The target is a cupin domain-containing protein from Aquificota: MIIKPDITKFSDEKVLTELIISVNEFRLVHFYLKTGQKVNLHASKSHVLTTVLVGKGKFFIDNEENFEILNTGQSIYYKPQQPHGFEALEDMIVQAIISPNPQQKLSL

The starting antibody Fv, with its heavy chain (HC) and light chain (LC) each numbered sequentially: VH: QVQLVQSGAEVKKPGSSVKVSCKASGGTISNYNINWVRQAPGQGLEWMGGIMVKYGIKNYAQKFQGRVTITADKSTSTAYMELSSLRSEDTAVYYCARNGDDDDPVSHYLAVWGQGTTVTVSS VL: QSVLTQPPSASGTPGQRVTISCSGSSSNIELNDVNWYQQLPGTAPKLLIYDNNERPSGVPDRFSGSKSGTSASLAISGLQSEDEADYYCAAYDEFGGTHVFGGGIKLTVL

Modelled complex:
């Protein structure tokens, strides 16, 4: 399966999400953020690895005052229960890998 | 078993503010989310906002952004919701609710509900 | 202006099976678990189903939930007169940090 971002999915109204892979072991999600759009601070029970596929953004660590600026091709890892979020500084596509899948169903 | 006990009914004038309390009895709120859901007469449930008490993270529905403030006091096991610039359409029953999973502060189901607080906004 | 769409009403007779639907999006239903709340007249909502298909203690097994893609369903088998209530689906928008509710469905038992 080849995974490519779809630049036509941006919305002026809100951050858009696309579920790409969902298995018990992980899920893979694409986020589409126009400049200035934000995924608010939240925490997951799972490990979260985010990668900037296109663009540039602020990636929050524990709070909005503590962040790293990531460019295309850079990744940041968030531990279980670590508050995180991100804000687009340019039109940005983010890939998140979330493991294990927090929406876990019966074993396959 | 935890119970959520809310403050009493309020009658308010347009342009004023209301602050509703939600006290946990038989448990704490420190590791839980407290959410506020309102219901206007004859209408459905509408989420207003919530607080992840462990992390101090607050999120609000866009409709209420700028008018609602949600806080928590861990020492008294009490959450608060303040709604400002009240209008007649804010007349509703206001519920607080706690998530139900002791081991997962990010769980999202609302297992424990307060009894509701009626707020009437009239001139 | 509910983010989750439910029919406004449903009805059935005692003993029937009724299915109540809920439609959403990838950011809420597809990515996250769906919960169901029952509200009897004049009372606070009560958790009926959590995590798509789990029942809290005290909820009879004639209530069941399911999810497929961006849609969820609540089924009530062996319908009883006390099941007459409003039913709300709910999901969490994980990445917005927000809860969304359906508009509610009034179930009438004839």
């Amino acid at each position: 399966m080849i995974i490519k971002p779809d630049i036509t999915k941006f919305s002026d109204e809100k951050v858009l999400t696309e579920l790409i892979i969902s298995v018990n072991e992980f899920r893979l999600v694409h986020f589409y953020l126009k400049t200035g759009q934000k995924v608010n601070l939240h925490a997951s029970k799972s490990h979260v690895l985010t990668t900037v596929l296109v663009g540039k953004g602020k990636f929050f660590i524990d709070n909005e005052e503590n962040f790293e600026i990531l460019n295309t091709g850079q990744s940041i890892y968030y531990k279980p229960q670590q508050p995180h979020g991100f804000e687009a500084l340019e039109d940005m596509i983010v890939q998140a890998i979330i493991s294990p899948n927090p929406q876990q169903k019966l074993s396959l | 078993q935890v119970q959520l006990v809310q403050s009493g009914a309020e009658v308010k004038k347009p342009g004023s503010s209301v602050k509703v309390s939600c006290k946990a009895s038989g448990g704490t709120i420190s590791n839980y989310n407290i959410n506020w859901v309102r219901q206007a007469p004859g209408q459905g449930l509408e989420w207003m906002g919530g607080i992840m008490v462990k992390y101090g993270i607050k999120n609000y529905a866009q409709k209420f952004q700028g008018r609602v403030t949600i806080t928590a006091d861990k020492s008294t096991s009490t959450a608060y919701m303040e709604l400002s610039s009240l209008r007649s359409e804010d007349t509703a029953v206001y519920y607080c609710a706690r998530n139900g999973d002791d081991d997962d502060p990010v769980s999202h189901y609302l297992a424990v509900w307060g009894q509701g607080t009626t707020v009437t906004v009239s001139s | 202006q509910s983010v989750l769409t439910q029919p406004p009403s449903a009805s059935g007779t005692p003993g029937q099976r009724v299915t109540i639907s809920c439609s959403g999006s990838s950011s809420n239903i597809e990515l996250n678990d769906v919960n169901w709340y029952q509200q009897l007249p004049g009372t606070a909502p009560k958790l009926l189903i959590y995590d798509n298909n789990e029942r809290p203690s005290g909820v009879p097994d004639r209530f069941s939930g399911s999810k497929s893609g961006t849609s969820a369903s609540l089924a009530i088998s062996g319908l009883q007169s006390e099941d007459e209530a409003d039913y709300y689906c709910a999901a969490y928008d994980e990445f917005g940090g927000t809860h969304v509710f359906g508009g509610g469905i009034k179930l009438t038992v004839l």

Every structure and binding effect here is predicted by computer, and none has been measured at the bench.

We begin with LC L31->S + LC F95->Y, and the modelled interaction stays about as strong as before. The small serine keeps the backbone hydrogen bond to target R27 but no longer lies against target L19. The tyrosine stays on target F31 and H42, trading V39 for T17. The mutations may each be neutral, or they may cancel. The starting design remains our parent, the best so far.

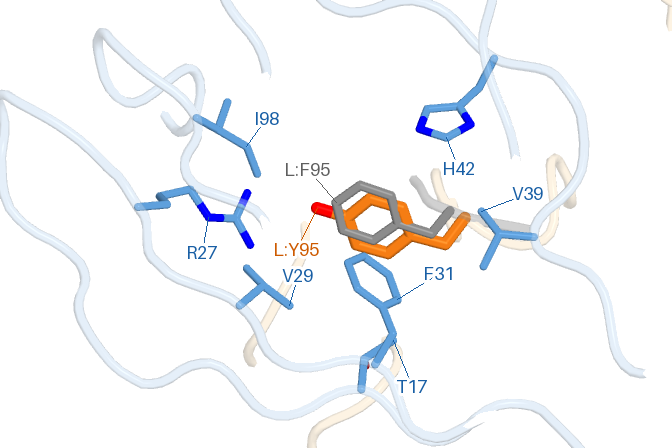
LC F95->Y near target T17, F31, V39 and H42, with the old side chain gray, the new one orange and target residues blue. Throughout, dashed lines are the polar contacts of just the one model drawn; the text goes by what most predictions agree on, which may be fewer bonds.

Next comes HC V106->Y + LC E94->I, which is expected to be a weaker binder than the parent. The valine rests against target A43, S44 and K45, whereas the larger tyrosine meets A43 and Q81, and HC Y55 loses its hold on that same glutamine. The isoleucine keeps target H42 and adds F31, but cannot form the glutamate's salt bridge to R27. Crowding or the missing charge could be responsible, and we keep neither mutation.

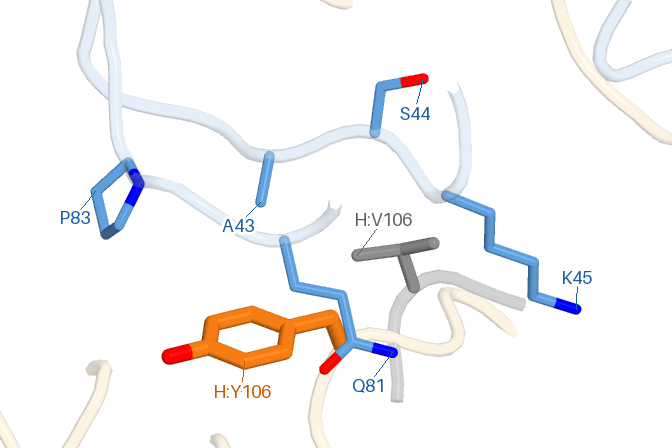
HC V106->Y beside target A43, S44, K45 and Q81.

With HC I57->L + LC E30->T, the mutant is about level by the score, so the parent stays. Leucine covers target L41 and P83 just as isoleucine does, as we might expect of two similarly sized hydrophobic side chains. Threonine gives up target L19 but retains the hydrogen bond to Q103, which comes from the binder's backbone. Elsewhere, LC E94 gains a hydrogen bond to target S44.

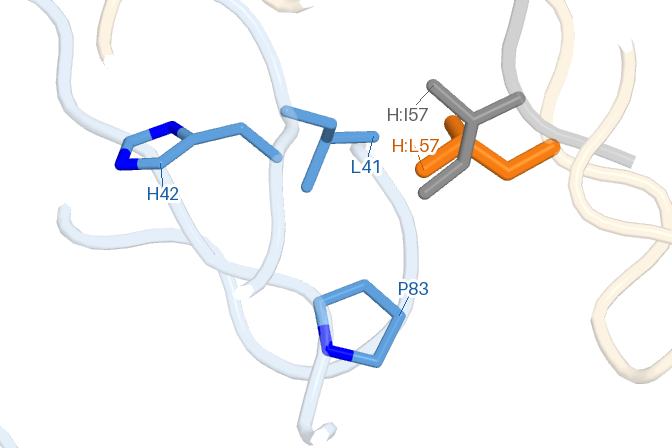
HC I57->L next to target L41, H42 and P83.

Now take HC V106->L + LC L31->M. The modelled interface improves, and this becomes the parent. Leucine sits against target A43 and K45, letting go of S44. Methionine preserves both the contact with target L19 and the backbone hydrogen bond to R27. Meanwhile, target Q103 switches its hydrogen bond from LC E30 to LC D33. Slightly longer nonpolar side chains may fit these surfaces better, though the contacts offer no clear explanation and we cannot separate the mutations.

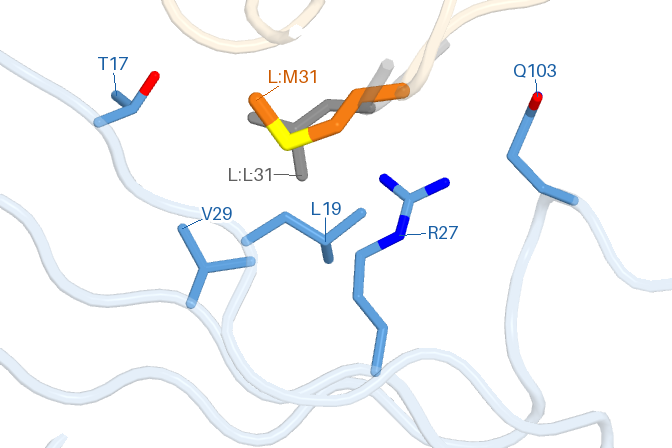
LC L31->M among target T17, L19, R27 and V29.

For HC I57->W + LC M31->Y, the modelled interaction gets far weaker. In the parent, the isoleucine lies on target L41 and P83, and the methionine on target L19. The mutant cannot be placed reliably on the target, so we have no new contacts to inspect. Perhaps a bulky, rigid ring is too much for one or both sites. The parent stands.

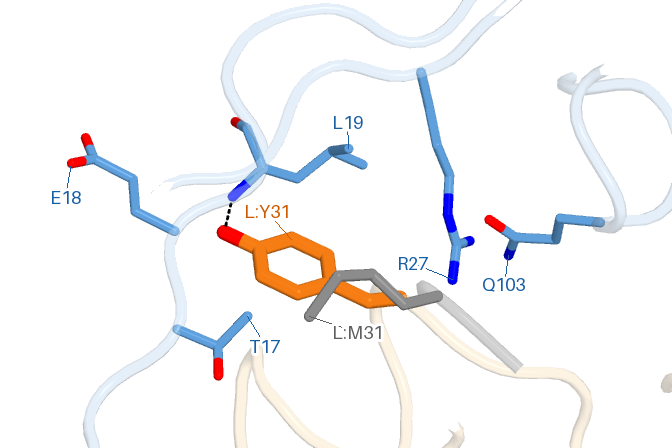
LC M31->Y with target T17, E18, L19 and R27.

The mutant LC F95->Y + LC H99->T is superior by the score, and both mutations go forward. In this parent, the phenylalanine leans only on target F31. Tyrosine reaches target V39 and H42 as well, hydrogen-bonds to R27, and pairs its backbone with that of N40. A ring with a polar tip plausibly suits this mixed surface. LC position 99 has no lasting contact before or after, yet it could matter indirectly. Recall that the same tyrosine brought no gain earlier, with another partner and parent.

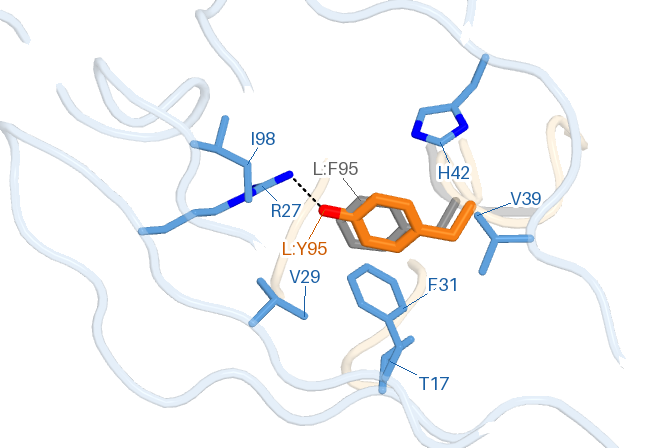
LC F95->Y surrounded by target R27, F31, V39 and H42.

What about LC E54->K + LC D93->E? This mutant is expected to be a stronger binder, and it takes over as parent. Neither position holds a steady contact with the target, with the old residue or the new. HC L106 picks up target Q81, while HC K54 loses a hydrogen bond to it and some other heavy-chain packing disappears. These contacts do not explain the gain, which might come from altered charge or loop shape.

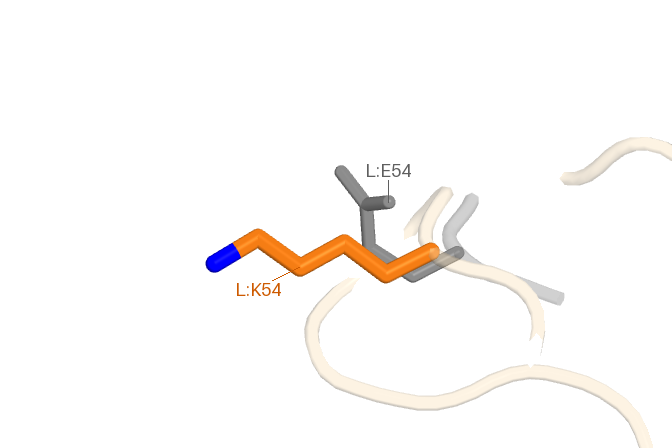
LC E54->K, with no target residue near enough to be drawn.

We turn to HC Y55->T + LC N32->I, where the modelled interface deteriorates sharply. Threonine still touches target P83, but the tyrosine's hydrogen bond to Q81 is gone. LC position 32 only grazes target Q103 either way. Farther off, HC L106 leaves target A43 and S44, and LC M31 stops packing against target R27. The long aromatic side chain may help seat the whole antibody, although its loss is not tested alone. We keep the parent.

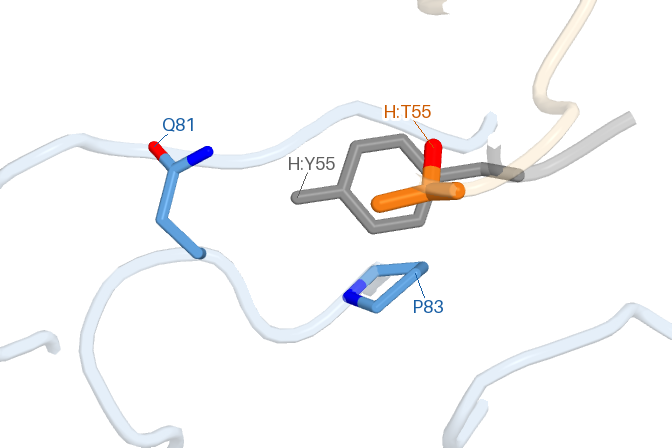
HC Y55->T facing target Q81 and P83.

HC I57->V + HC L106->G is inferior by the score and is set aside. Valine maintains the contacts with target L41 and P83. Glycine, having no side chain, merely brushes target K45 and Q81, where leucine covers those along with A43 and S44. HC M52 gains contacts with target H42 and P83, but HC Y55 loses its hydrogen bond to target Q81. The lost leucine surface, perhaps with a floppier loop, seems the likelier cause.

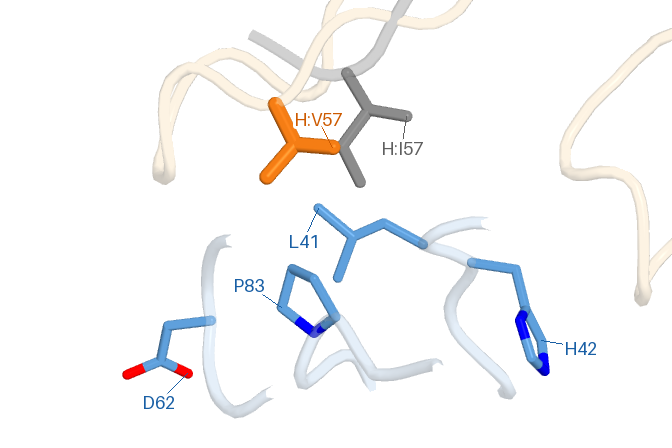
HC I57->V near target L41, H42, D62 and P83.

Consider LC S26->M + LC E94->H, expected to be a much weaker binder than the parent. Locally, contact actually grows: methionine lies along target E18 and L19, where serine hardly reaches L19, and histidine adds target S44 to H42. However, LC Y95 loses its backbone pairing with target N40, and LC M31 its packing against target R27. Those losses, or the removal of a negative charge, may outweigh the added contact. Neither mutation is retained.

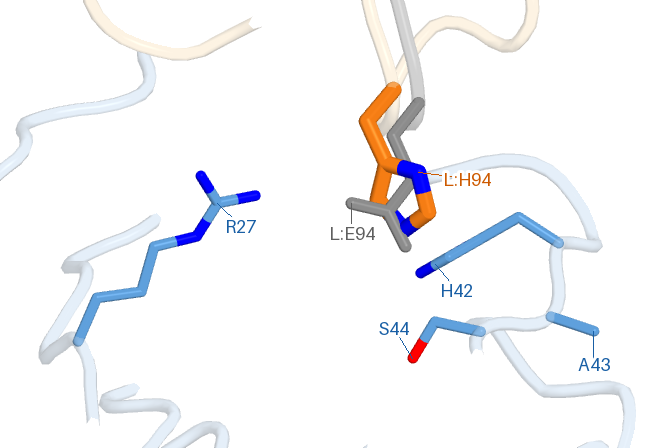
LC E94->H alongside target R27, H42, A43 and S44.

With HC N59->I + LC E94->N, the modelled interface deteriorates severely, leaving the parent in place. The original HC N59 only skims target N40 and L41, and LC E94 rests on target H42. No trustworthy arrangement of the mutant complex emerges, so its contacts cannot tell us why. Every replacement of LC E94 so far accompanies a setback, which hints that the acid matters, but each comes with another mutation.

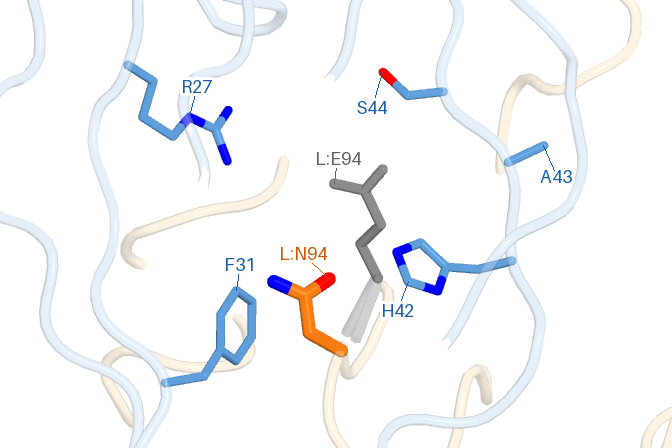
LC E94->N with target R27, F31, H42 and S44.

Next, HC Y55->R + LC N52->L is far inferior by the score. Arginine stays against target P83 and hydrogen-bonds to the backbone of Q81, while the leucine loses the asparagine's faint contact with target Q103. HC I57 slips off target L41, and the light chain exchanges several contacts. If HC position 55 is the cause, then a hydrogen bond alone is not enough, and the flat, uncharged ring may be what counts. The parent is unchanged.

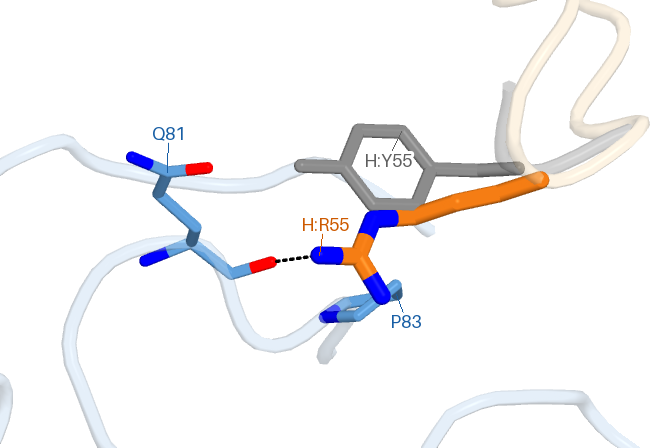
HC Y55->R beside target Q81 and P83.

For HC D104->S + LC D33->H, the modelled interaction is essentially unchanged. Serine gives up the salt bridge to target K45, but neighbouring HC D103 forms one instead, which probably cushions the loss. Histidine hydrogen-bonds to target Q103 as the aspartate does, suggesting that this contact needs no negative charge. With nothing gained, we stay with the parent.

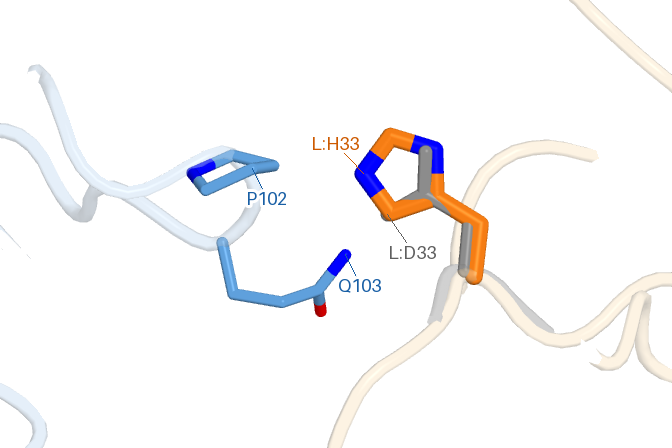
LC D33->H next to target P102 and Q103.

Now take LC D33->Y + LC Y95->T. The modelled interaction gets weaker, and the mutant is dropped. The new tyrosine lies against target Q103 and hydrogen-bonds to the backbone of Q104. Threonine keeps target F31, V39 and the backbone pairing with N40, and gains V15, but loses T17 and H42. LC E94 also leaves target H42, and HC L106 leaves target A43 and S44. New hydrogen bonds elsewhere apparently fail to compensate, and the missing ring at LC position 95 is a plausible reason.

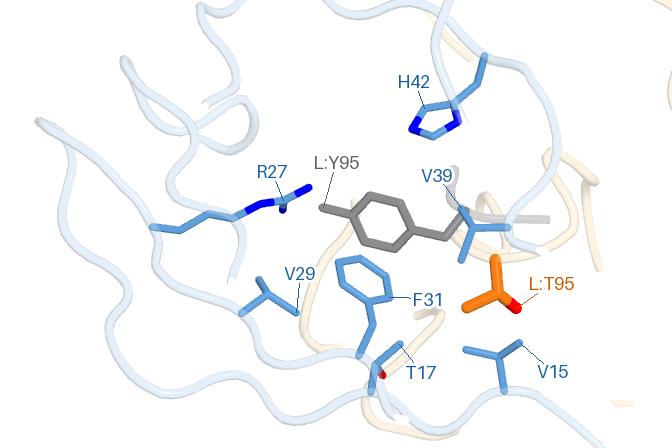
LC Y95->T among target V15, T17, F31, V39 and H42.

The best design overall therefore carries HC V106->L + LC L31->M + LC E54->K + LC D93->E + LC F95->Y + LC H99->T. It is expected to be a far stronger binder than the start, and its interface is predicted with confidence.

Here is its sequence: VH: QVQLVQSGAEVKKPGSSVKVSCKASGGTISNYNINWVRQAPGQGLEWMGGIMVKYGIKNYAQKFQGRVTITADKSTSTAYMELSSLRSEDTAVYYCARNGDDDDPLSHYLAVWGQGTTVTVSS VL: QSVLTQPPSASGTPGQRVTISCSGSSSNIEMNDVNWYQQLPGTAPKLLIYDNNKRPSGVPDRFSGSKSGTSASLAISGLQSEDEADYYCAAYEEYGGTTVFGGGIKLTVL

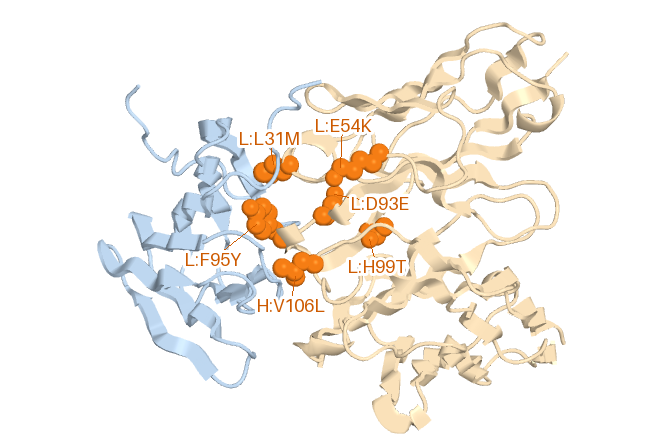
The whole final complex, with the target pale blue, the binder pale orange and side chains that differ from the start as orange spheres.

So what does this target want? On the light chain, the predictions favor an aromatic ring at LC 95, here tyrosine, spread over target T17, F31, V39 and H42, with the backbones of LC Y95 and LC G96 bonding to target N40. They favor keeping LC E94 against target H42, and a flexible nonpolar residue such as LC M31 along target T17, L19 and R27. At LC 33, aspartate or histidine can supply the hydrogen bond to target Q103.

On the heavy chain, they favor HC Y55 at target Q81 and P83, a medium aliphatic residue at HC 57 over target L41 and P83, and leucine at HC 106 across target A43 to K45. An acid nearby, HC D104 or HC D103, can pair with target K45.

Because the mutations come in pairs, these preferences remain inferences. With that caution, the predictions argue against bulky rings at HC 57, HC 106 or LC 31, against shrinking HC 106 to glycine or LC 95 to threonine, and against replacing HC Y55 or LC E94.